# Fitting a minibinder to the helical face of chorismate mutase

A protein surface that mixes hydrophobic patches with acidic and basic side chains poses a difficult chemical problem. A binder must cover the nonpolar groups without depriving the neighbouring charges of water or of a partner. A largely helical face of chorismate mutase from Burkholderiaceae presented this problem to a 77-residue minibinder. All structures and effects on binding described here came from computational prediction, not from laboratory measurement.

Target sequence: MQDQAFTPLFDATAGRLQIARLVVLAKWDSHQAIEDPTREEVVISTAANQAAAQGLSRAFAVRFFSDQIEANKVVQYGLLSNWRRAGKAPDEPRPNLVEDIRPRLDRLQVDFIQQLVATQDLRKEKDCPTRIAKASSLYAVEHHLDALYVVAFDRALARVCQD

Starting binder: MSEEDLENLTYEELKAKFLKLLAGLKEEGPKRSFKDYFQIFKRRKDISGSEEQAAEFLKEYLEVLMNVLEERKKERK

Co-folded model of the target and the binder:
């Protein structure tokens, strides 16, 4: 268990997936659509611009954050499926998308870019896909991720080695 | 599709079922996501060293993905 080089990136990824849960909880009462292509394009281009300013490939950043968003939607659709089958969402306070969720995403974005810079050399190594698969599998067990979050976690990191 | 429908399938049968779902997708976004998942399945099979463990993993994946695709279709209608 010495390979913790990607743990901060995994923490950011898991954190974004938890924010995705909050997003769908906020959307449940109004039946607001999960997909929002215009907003997704803005999020991706903003993240890619910020990443490029820190020396990362803009094209890589587009791929990475696109995968993060697709992973977030896996969680959201998976939870919707569960909640529709149950006939209700969990009995929790609904966060506000603009006032509560977006500032958390903005802060997390800074952390993502820092960790993408920190791992850049490792992500370019030939063994990166195997290393990610092993480390993420252990992460999922250690953090008790259920199947939905394991699928989403893998989707989020699908192209992380393609820098 | 029920959980029992997947329970006794081999890794190759589960993989074939995944590829059949992929072939039925008409939109580029979902189709790209399924191709990415296919690469993940292959990597996890390689690190598991067991076709039985890989099959169990892929079964869980398919159950999640089938539910996700169904919800996504409902939203687009």
């Amino acid at each position: 268990m010495q390979d913790q080089a990607f743990t901060p990136l995994f923490d950011a990824t898991a954190g974004r997936l938890q924010i995705a849960r909050l997003v769908v909880l906020a959307k449940w009462d109004s039946h607001q659509a999960i997909e929002d292509p215009t907003r997704e394009e803005v999020v991706i281009s903003t993240a890619a611009n910020q990443a490029a300013a820190q020396g990362l490939s803009r094209a890589f950043a587009v791929r990475f954050f696109s995968d993060q968003i697709e992973a977030n939607k896996v969680v959201q659709y998976g939870l919707l499926s569960n909640w529709r089958r149950a006939g209700k969402a969990p009995d929790e306070p609904r966060p506000n998308l603009v006032e509560d969720i977006r500032p958390r995403l903005d802060r997390l974005q800074v952390d993502f870019i820092q960790q993408l810079v920190a791992t850049q050399d490792l992500r370019k190594e030939k063994d990166c896909p195997t290393r990610i698969a092993k480390a993420s599998s252990l992460y999922a067990v250690e953090h008790h991720l259920d199947a939905l979050y394991v699928v989403a976690f893998d989707r989020a990191l699908a192209r992380v080695c393609q820098d | 599709m029920s959980e029992e429908d997947l329970e006794n399938l081999t890794y190759e049968e589960l993989k074939a079922k995944f590829l059949k779902l992929l072939a039925g997708l008409k939109e580029e976004g979902p189709k790209r996501s399924f191709k990415d998942y296919f690469q993940i399945f292959k990597r996890r099979k390689d690190i598991s060293g067991s076709e039985e463990q890989a099959a169990e993993f892929l079964k869980e994946y398919l159950e999640v993905l089938m539910n996700v695709l169904e919800e996504r279709k409902k939203e687009r209608k």

In the starting model, the binder's helix 2 lay against the target between P129 and A158. Its helix 3 ran from target A147 and V151 across Y77 to the loop around target I34. Each round applied one or more changes to the binder and compared the variant with the running best.

## The loops and the rim

Round 1 made the change S33G in the loop before helix 2, where the serine had hydrogen-bonded to target R155. The variant's predicted affinity rose far above that of the starting design, and it became the running best. The glycine only grazed R155, and the salt bridge from binder R76 to target E35 disappeared. However, binder R43 now packed against target A158, and binder E60 against target A147. Glycine allows backbone angles that other residues resist, so the loop may have let the helices settle more favorably.

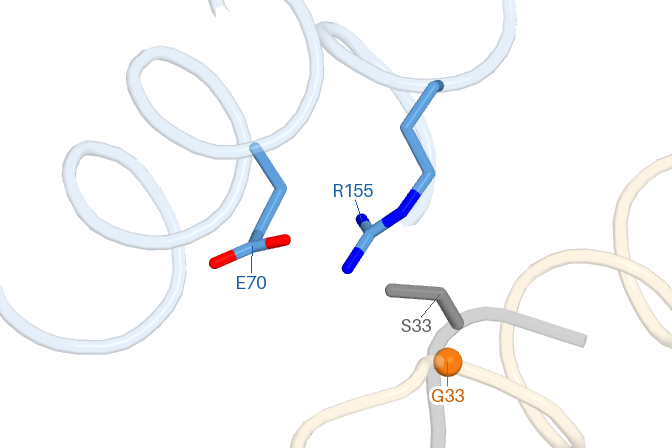
S33G near target E70 and R155, with the old side chain in gray, the new one in orange and target residues in blue. These views use one predicted model apiece and draw its polar contacts as dashes; the description keeps to bonds found in a majority of the models.

Round 2 combined P30L+N67E. The loop proline had no lasting contact with the target, and the asparagine on helix 3 only brushed target S81 and R85. In the prediction, the variant badly underperformed the running best and was dropped. Binder E67 formed a hydrogen bond to S81 and a salt bridge with R85, while L30 found no partner. Elsewhere, binder D36 lost a salt bridge to target R155. Proline restricts the backbone, so its removal may have disturbed the loop, although this pair alone could not assign the blame.

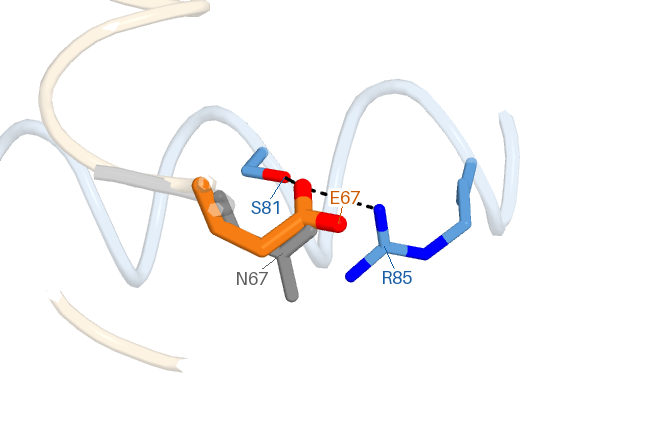
The N67E change beside target S81 and R85.

Round 3 introduced S50D at a loop position with no stable target contact. The binder was predicted to hold the target more loosely than the running best did, so the serine stayed. The aspartate made no steady contact either, and the contacts offered no explanation for the loss.

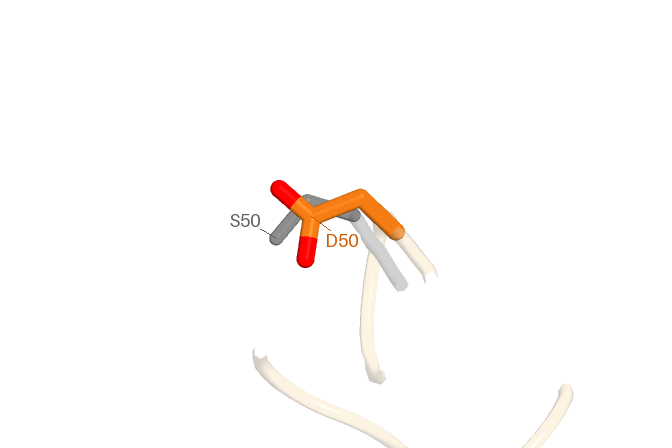
The S50D change, with no target residue near enough to be drawn.

Round 4 tested N67E alone, again replacing the asparagine that brushed target S81 and R85. Relative to the running best, it gave an equivalent binder in the model and was not kept. The hydrogen bond and salt bridge reappeared, but at the rim such bonds may only repay the cost of displacing water. The result pointed to P30L, alone or in combination, as the source of the loss in round 2.

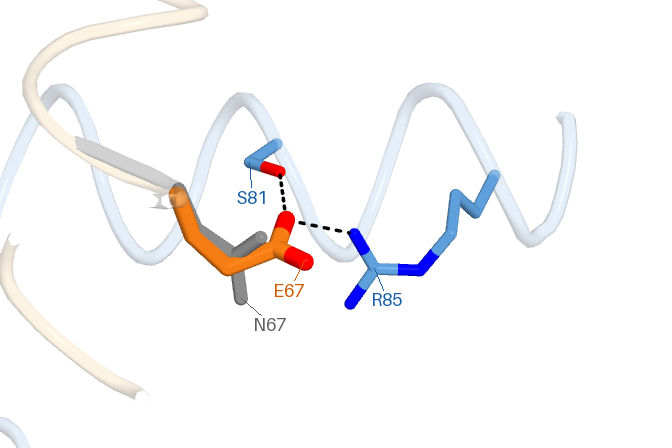
N67E as a single change, with target S81 and R85.

## The two contact helices

Round 5 made F34Y+R44K, both on helix 2. The phenylalanine had no persistent target contact, whereas the arginine hydrogen-bonded to target S137 and formed a salt bridge with target D154. Predicted affinity increased, and this variant, which retained S33G, became the running best. Binder K44 preserved the salt bridge but not the hydrogen bond, Y34 stayed clear of the target, and binder K31 came to rest against target E70. A lysine evidently sufficed opposite D154, but neither change could be credited separately.

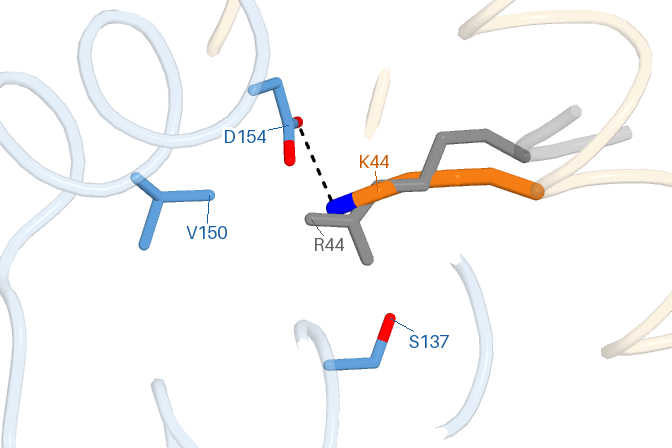
The R44K change among target S137, V150 and D154.

Round 6 introduced E71M on helix 3. The glutamate had packed against target Y77, L80 and S81 and paired with target R84. Affinity was predicted to stay level with the running best, which was retained. Methionine lay against the same residues, including R84, without the salt bridge. Nonpolar packing may have made up for the lost charge pair, or that pair may have contributed little.

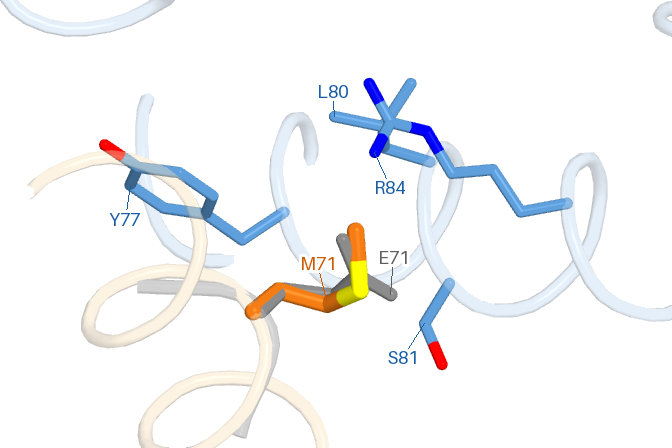
The E71M change against target Y77, L80, S81 and R84.

Round 7 tried R43W, replacing a helix 2 arginine that rested on target P129. The modelled binder fell far short of the running best and was discarded. Tryptophan still packed on P129, but binder K31 lost both its contact with target E70 and its backbone hydrogen bond to target R155. Aromatic rings often stack well on proline, yet here the arginine's charge or flexibility seemed to matter more.

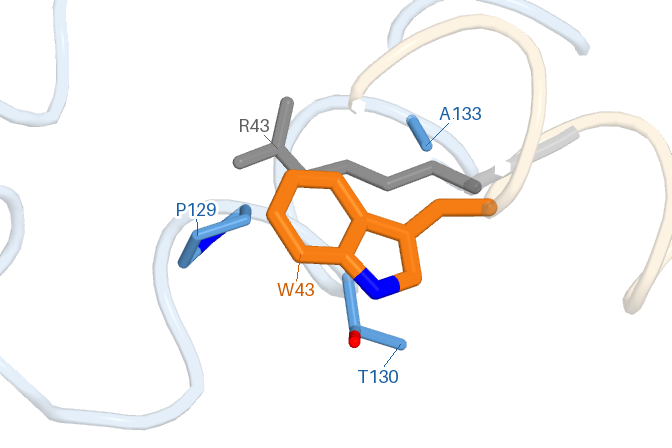
The R43W change near target P129, T130 and A133.

Round 8 combined R43L+R72K. These arginines had packed on target P129 and Y77, respectively. The variant was expected to grip the target much more loosely than the running best, and it was set aside. Both replacements kept their packing partners, and K72 added a salt bridge to target E35, while binder R32 lost its bridges to target E35 and E70. Removal of R43 was a plausible cause, but the lysine could also have contributed.

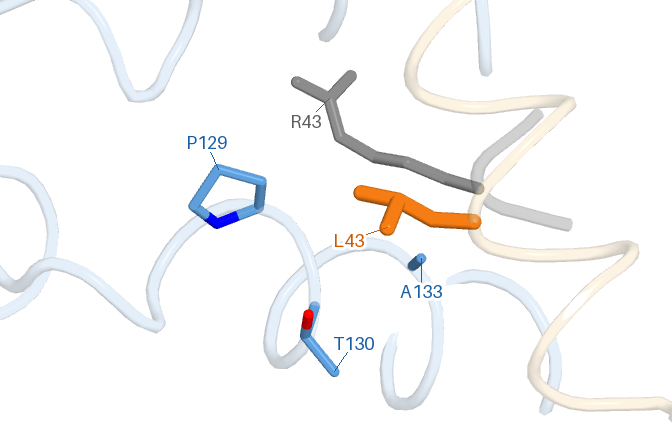
The R43L change near target P129, T130 and A133.

Round 9 made Y61V+E75T at opposite ends of the contact face of helix 3. The tyrosine had packed on target V151 and D154 and hydrogen-bonded to D154. The glutamate had lain against target A33, I34 and Y77, with hydrogen bonds to Y77 and to the backbone of target I34 and E35. The pair produced a far poorer predicted binder and was rejected. V61 hardly reached V151, T75 only skimmed target Y77 and R84, and the binder shifted on the target. Both replacements were probably too short, and their β-branched shapes also suit helices poorly.

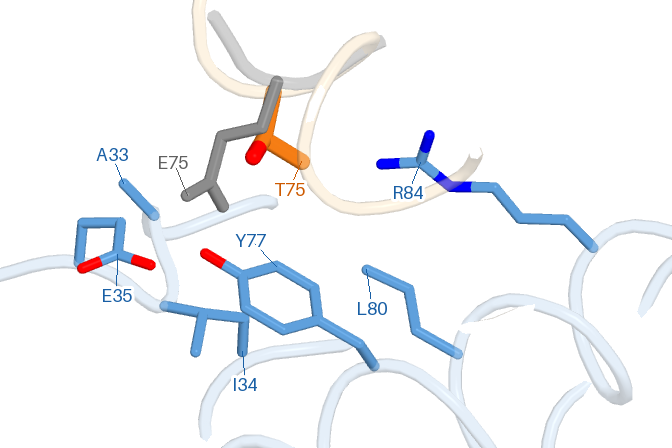
The E75T change with target A33, I34, E35, Y77, L80 and R84.

## The acidic patch and the helix anchors

Round 10 paired K31M+R72Q. The loop lysine had packed on target E70 and hydrogen-bonded through its backbone to target R155, and the arginine had rested on target Y77. Predicted affinity was maintained, and the running best stood. The backbone of M31 bonded to E70, while Q72 kept the Y77 contact and hydrogen-bonded to target E35. Binder D36 also gained salt bridges to target R155 and R159. These alternative polar contacts may have offset whatever the positive charges had supplied.

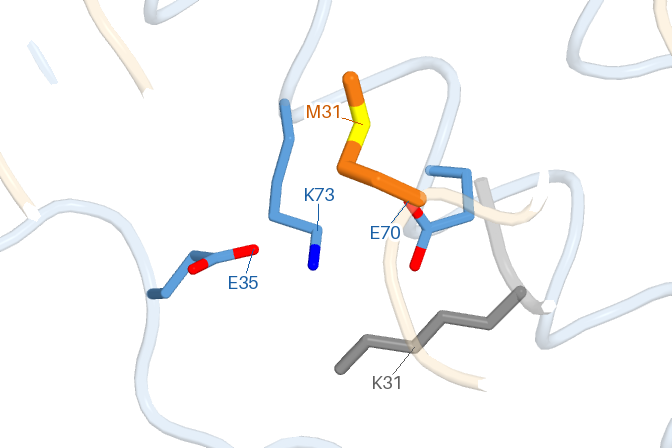
K31M near target E35, E70 and K73, with the old binder laid onto the new pose.

Round 11 made I40F+R43L on helix 2, where the isoleucine had packed on target D154 and the arginine on target P129. Computed affinity sank far below the running best, and neither change was kept. F40 extended its contacts to target I132 and A133, and L43 touched both P129 and A133. Binder R32 again lost its salt bridges. The broader hydrophobic contact did not rescue a design lacking R43, though the phenylalanine's own effect remained unknown.

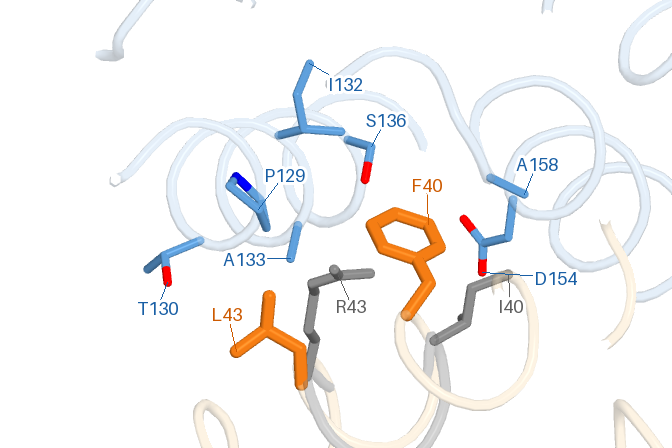
I40F+R43L with target P129, I132, A133, D154 and A158.

Round 12 tested Y61L+E75W, replacing the tyrosine bonded to target D154 and the glutamate bonded to target Y77 and the I34–E35 backbone. The variant was predicted to perform far worse than the running best and was dropped. The binder moved, leaving L61 on target A147 and V150, and W75 on target A33, Y77 and L80. The original hydrogen bonds were gone at both positions. Together with round 9, this suggested that nonpolar contact could not replace the directional bonds at one or both sites.

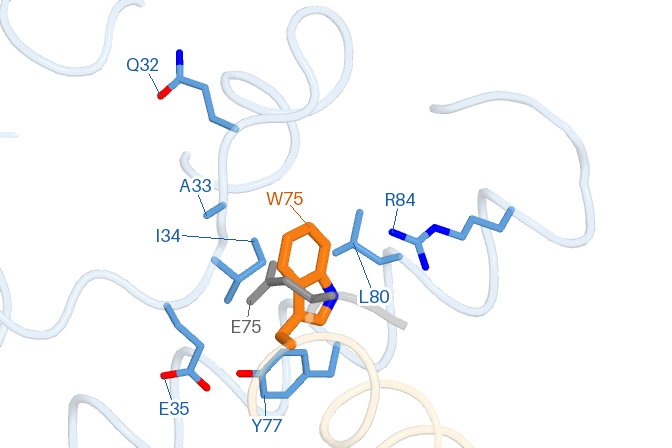
The E75W change with target A33, I34, E35, Y77, L80 and R84.

Round 13 examined R43L alone, at the arginine that lay on target P129. The model had the binder holding on much more weakly than the running best, so the arginine stayed. Leucine retained the P129 contact, and binder R32 once more lost its salt bridges. This change was therefore enough to give a loss like those of rounds 8 and 11. Since tryptophan had also fared poorly, a long, charged side chain appeared to be preferred, although the local contacts did not show why.

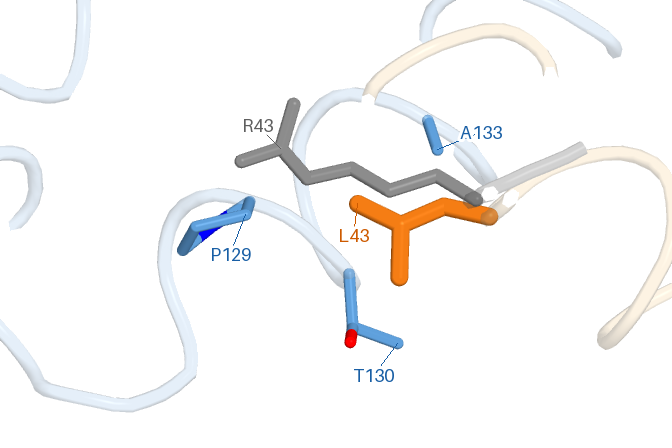
R43L as a single change, with target P129, T130 and A133.

## Around the target's arginines and tyrosine

Round 14 introduced Y37T on helix 2, where the tyrosine had packed against target R155. It gave a poorer predicted binder than the running best and was not carried forward. Threonine touched target D154 as well as R155, while binder R32 lost its bridges to target E35 and E70. An aromatic ring offers arginine a broad, electron-rich face, which the small threonine probably could not match.

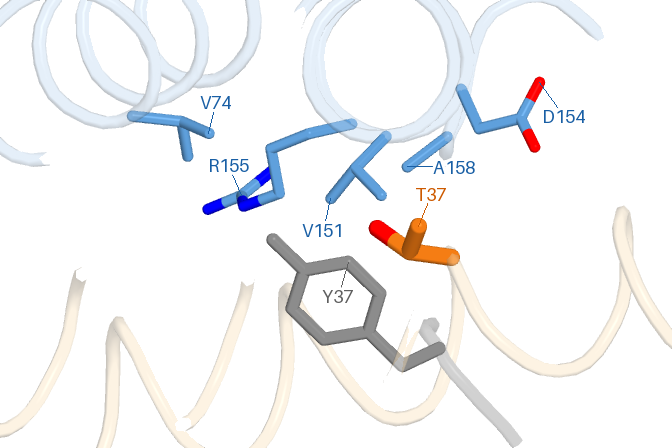
The Y37T change with target V74, V151, D154, R155 and A158.

Round 15 combined R32Y+E71K. The loop arginine had paired with target E35 and E70 while lying near the like charge of target K73. The glutamate had packed on target Y77, L80 and S81 and paired with target R84. Computed affinity was essentially unchanged, and the running best was kept. Y32 made no lasting contact, and K71 stayed on Y77 and L80 despite the positive charge of R84. New salt bridges from binder D36 to target R155 and R159 may have compensated. The R32 bridges thus seemed dispensable, and their disappearance was unlikely to explain earlier losses on its own.

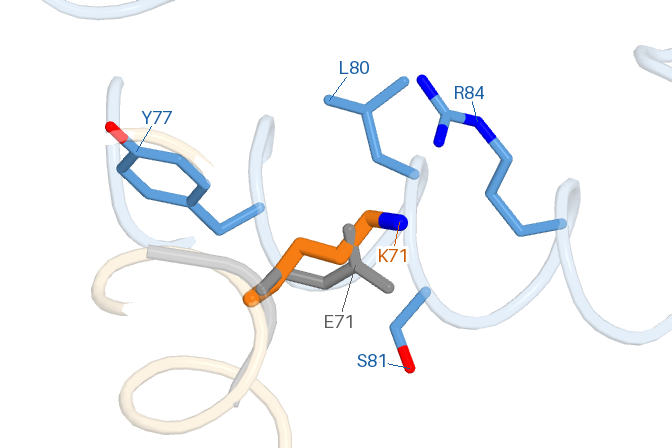
The E71K change against target Y77, L80, S81 and R84.

Round 16 made Y61I+V68W on helix 3. The tyrosine had contacted target V151 and D154, and the valine had sat against target V74 and Y77. Predicted affinity dropped far below the running best, and the variant was discarded. The model could not place this binder reliably, so no new contacts could be described. Isoleucine lacks the tyrosine's hydroxyl, and tryptophan may have been too large for the valine's place. Either could have been responsible.

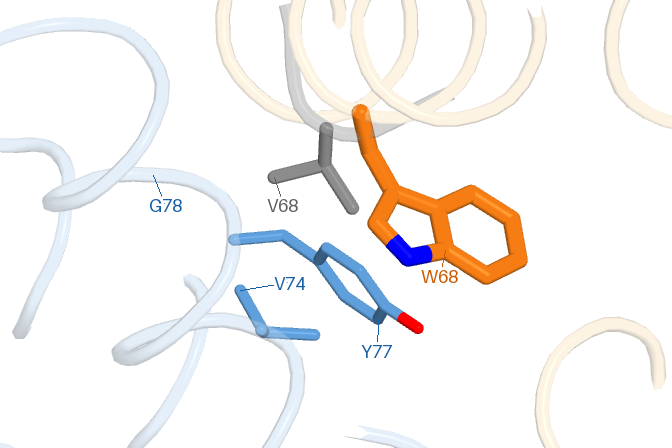
V68W near target V74, Y77 and G78, with the variant laid onto the earlier design's pose.

Round 17 tested R72K alone, replacing the arginine that packed on target Y77. The binder underperformed the running best in the prediction and was set aside. Lysine kept the Y77 contact, but binder K31 lost its contacts with target E70 and R155. Arginine and glutamine both end in flat groups that may suit the tyrosine ring better than lysine does, although glutamine had been tested only alongside K31M.

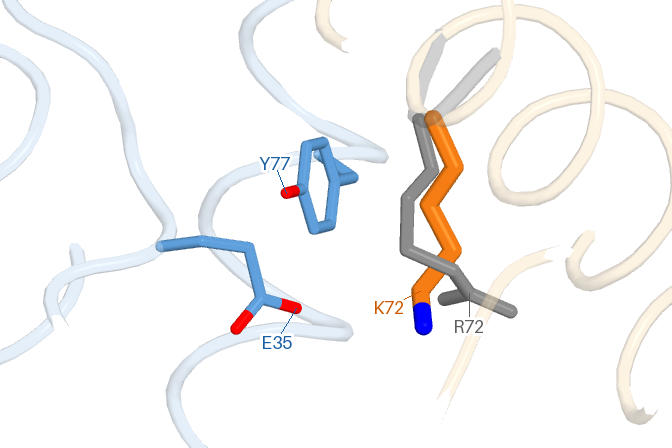
The R72K change beside target E35 and Y77.

Round 18 introduced F57H on helix 3, at a phenylalanine with no sustained target contact. The variant was predicted to bind more loosely than the running best and was not adopted. Histidine made no steady contact either. The interface contacts did not account for the loss, but the more polar ring may have weakened the binder's internal packing.

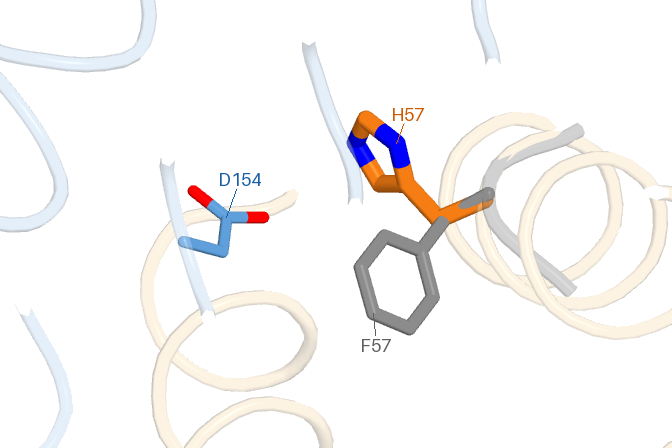
The F57H change, with target D154.

## The interface as a whole

The best design overall was that of round 5, carrying S33G+F34Y+R44K. It was predicted to bind far better than the starting design, and its interface was modelled with confidence.

Final binder: MSEEDLENLTYEELKAKFLKLLAGLKEEGPKRGYKDYFQIFKRKKDISGSEEQAAEFLKEYLEVLMNVLEERKKERK

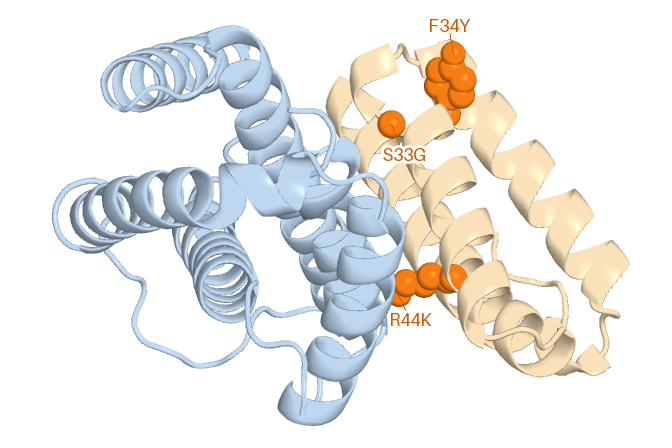
The final complex, with the target in pale blue, the binder in pale orange and the side chains that differ from the start as orange spheres.

On the binder's helix 2, the predictions favored an aromatic residue at 37 against target R155 and arginine at 43 over target P129. Position 44 kept a positive charge opposite target D154, with I40 and I47 packing nearby. In the preceding loop, glycine at 33 gave a large predicted gain, and proline at 30 appeared worth keeping.

On helix 3, the favored design placed the compact nonpolar residues V64, L65 and V68 over target A147, L148, V151, V74 and Y77. They were flanked by binder Y61, hydrogen-bonded to target D154, and binder E75, bonded to target Y77 and the loop backbone. Every variant replacing either flanking residue fared far worse, though always with a second change present. Arginine was preferred to lysine at 72, while 71 accepted long side chains of differing charge.

The predictions argued against hydrophobic replacements at binder position 43, threonine at 37, aspartate at 50 and histidine at 57, and they cast doubt on a bulky residue at 68. They did not reward an extra salt bridge at the rim. Overall, they favored keeping the close packing and hydrogen bonds of both helices, with a glycine in the loop leading into helix 2.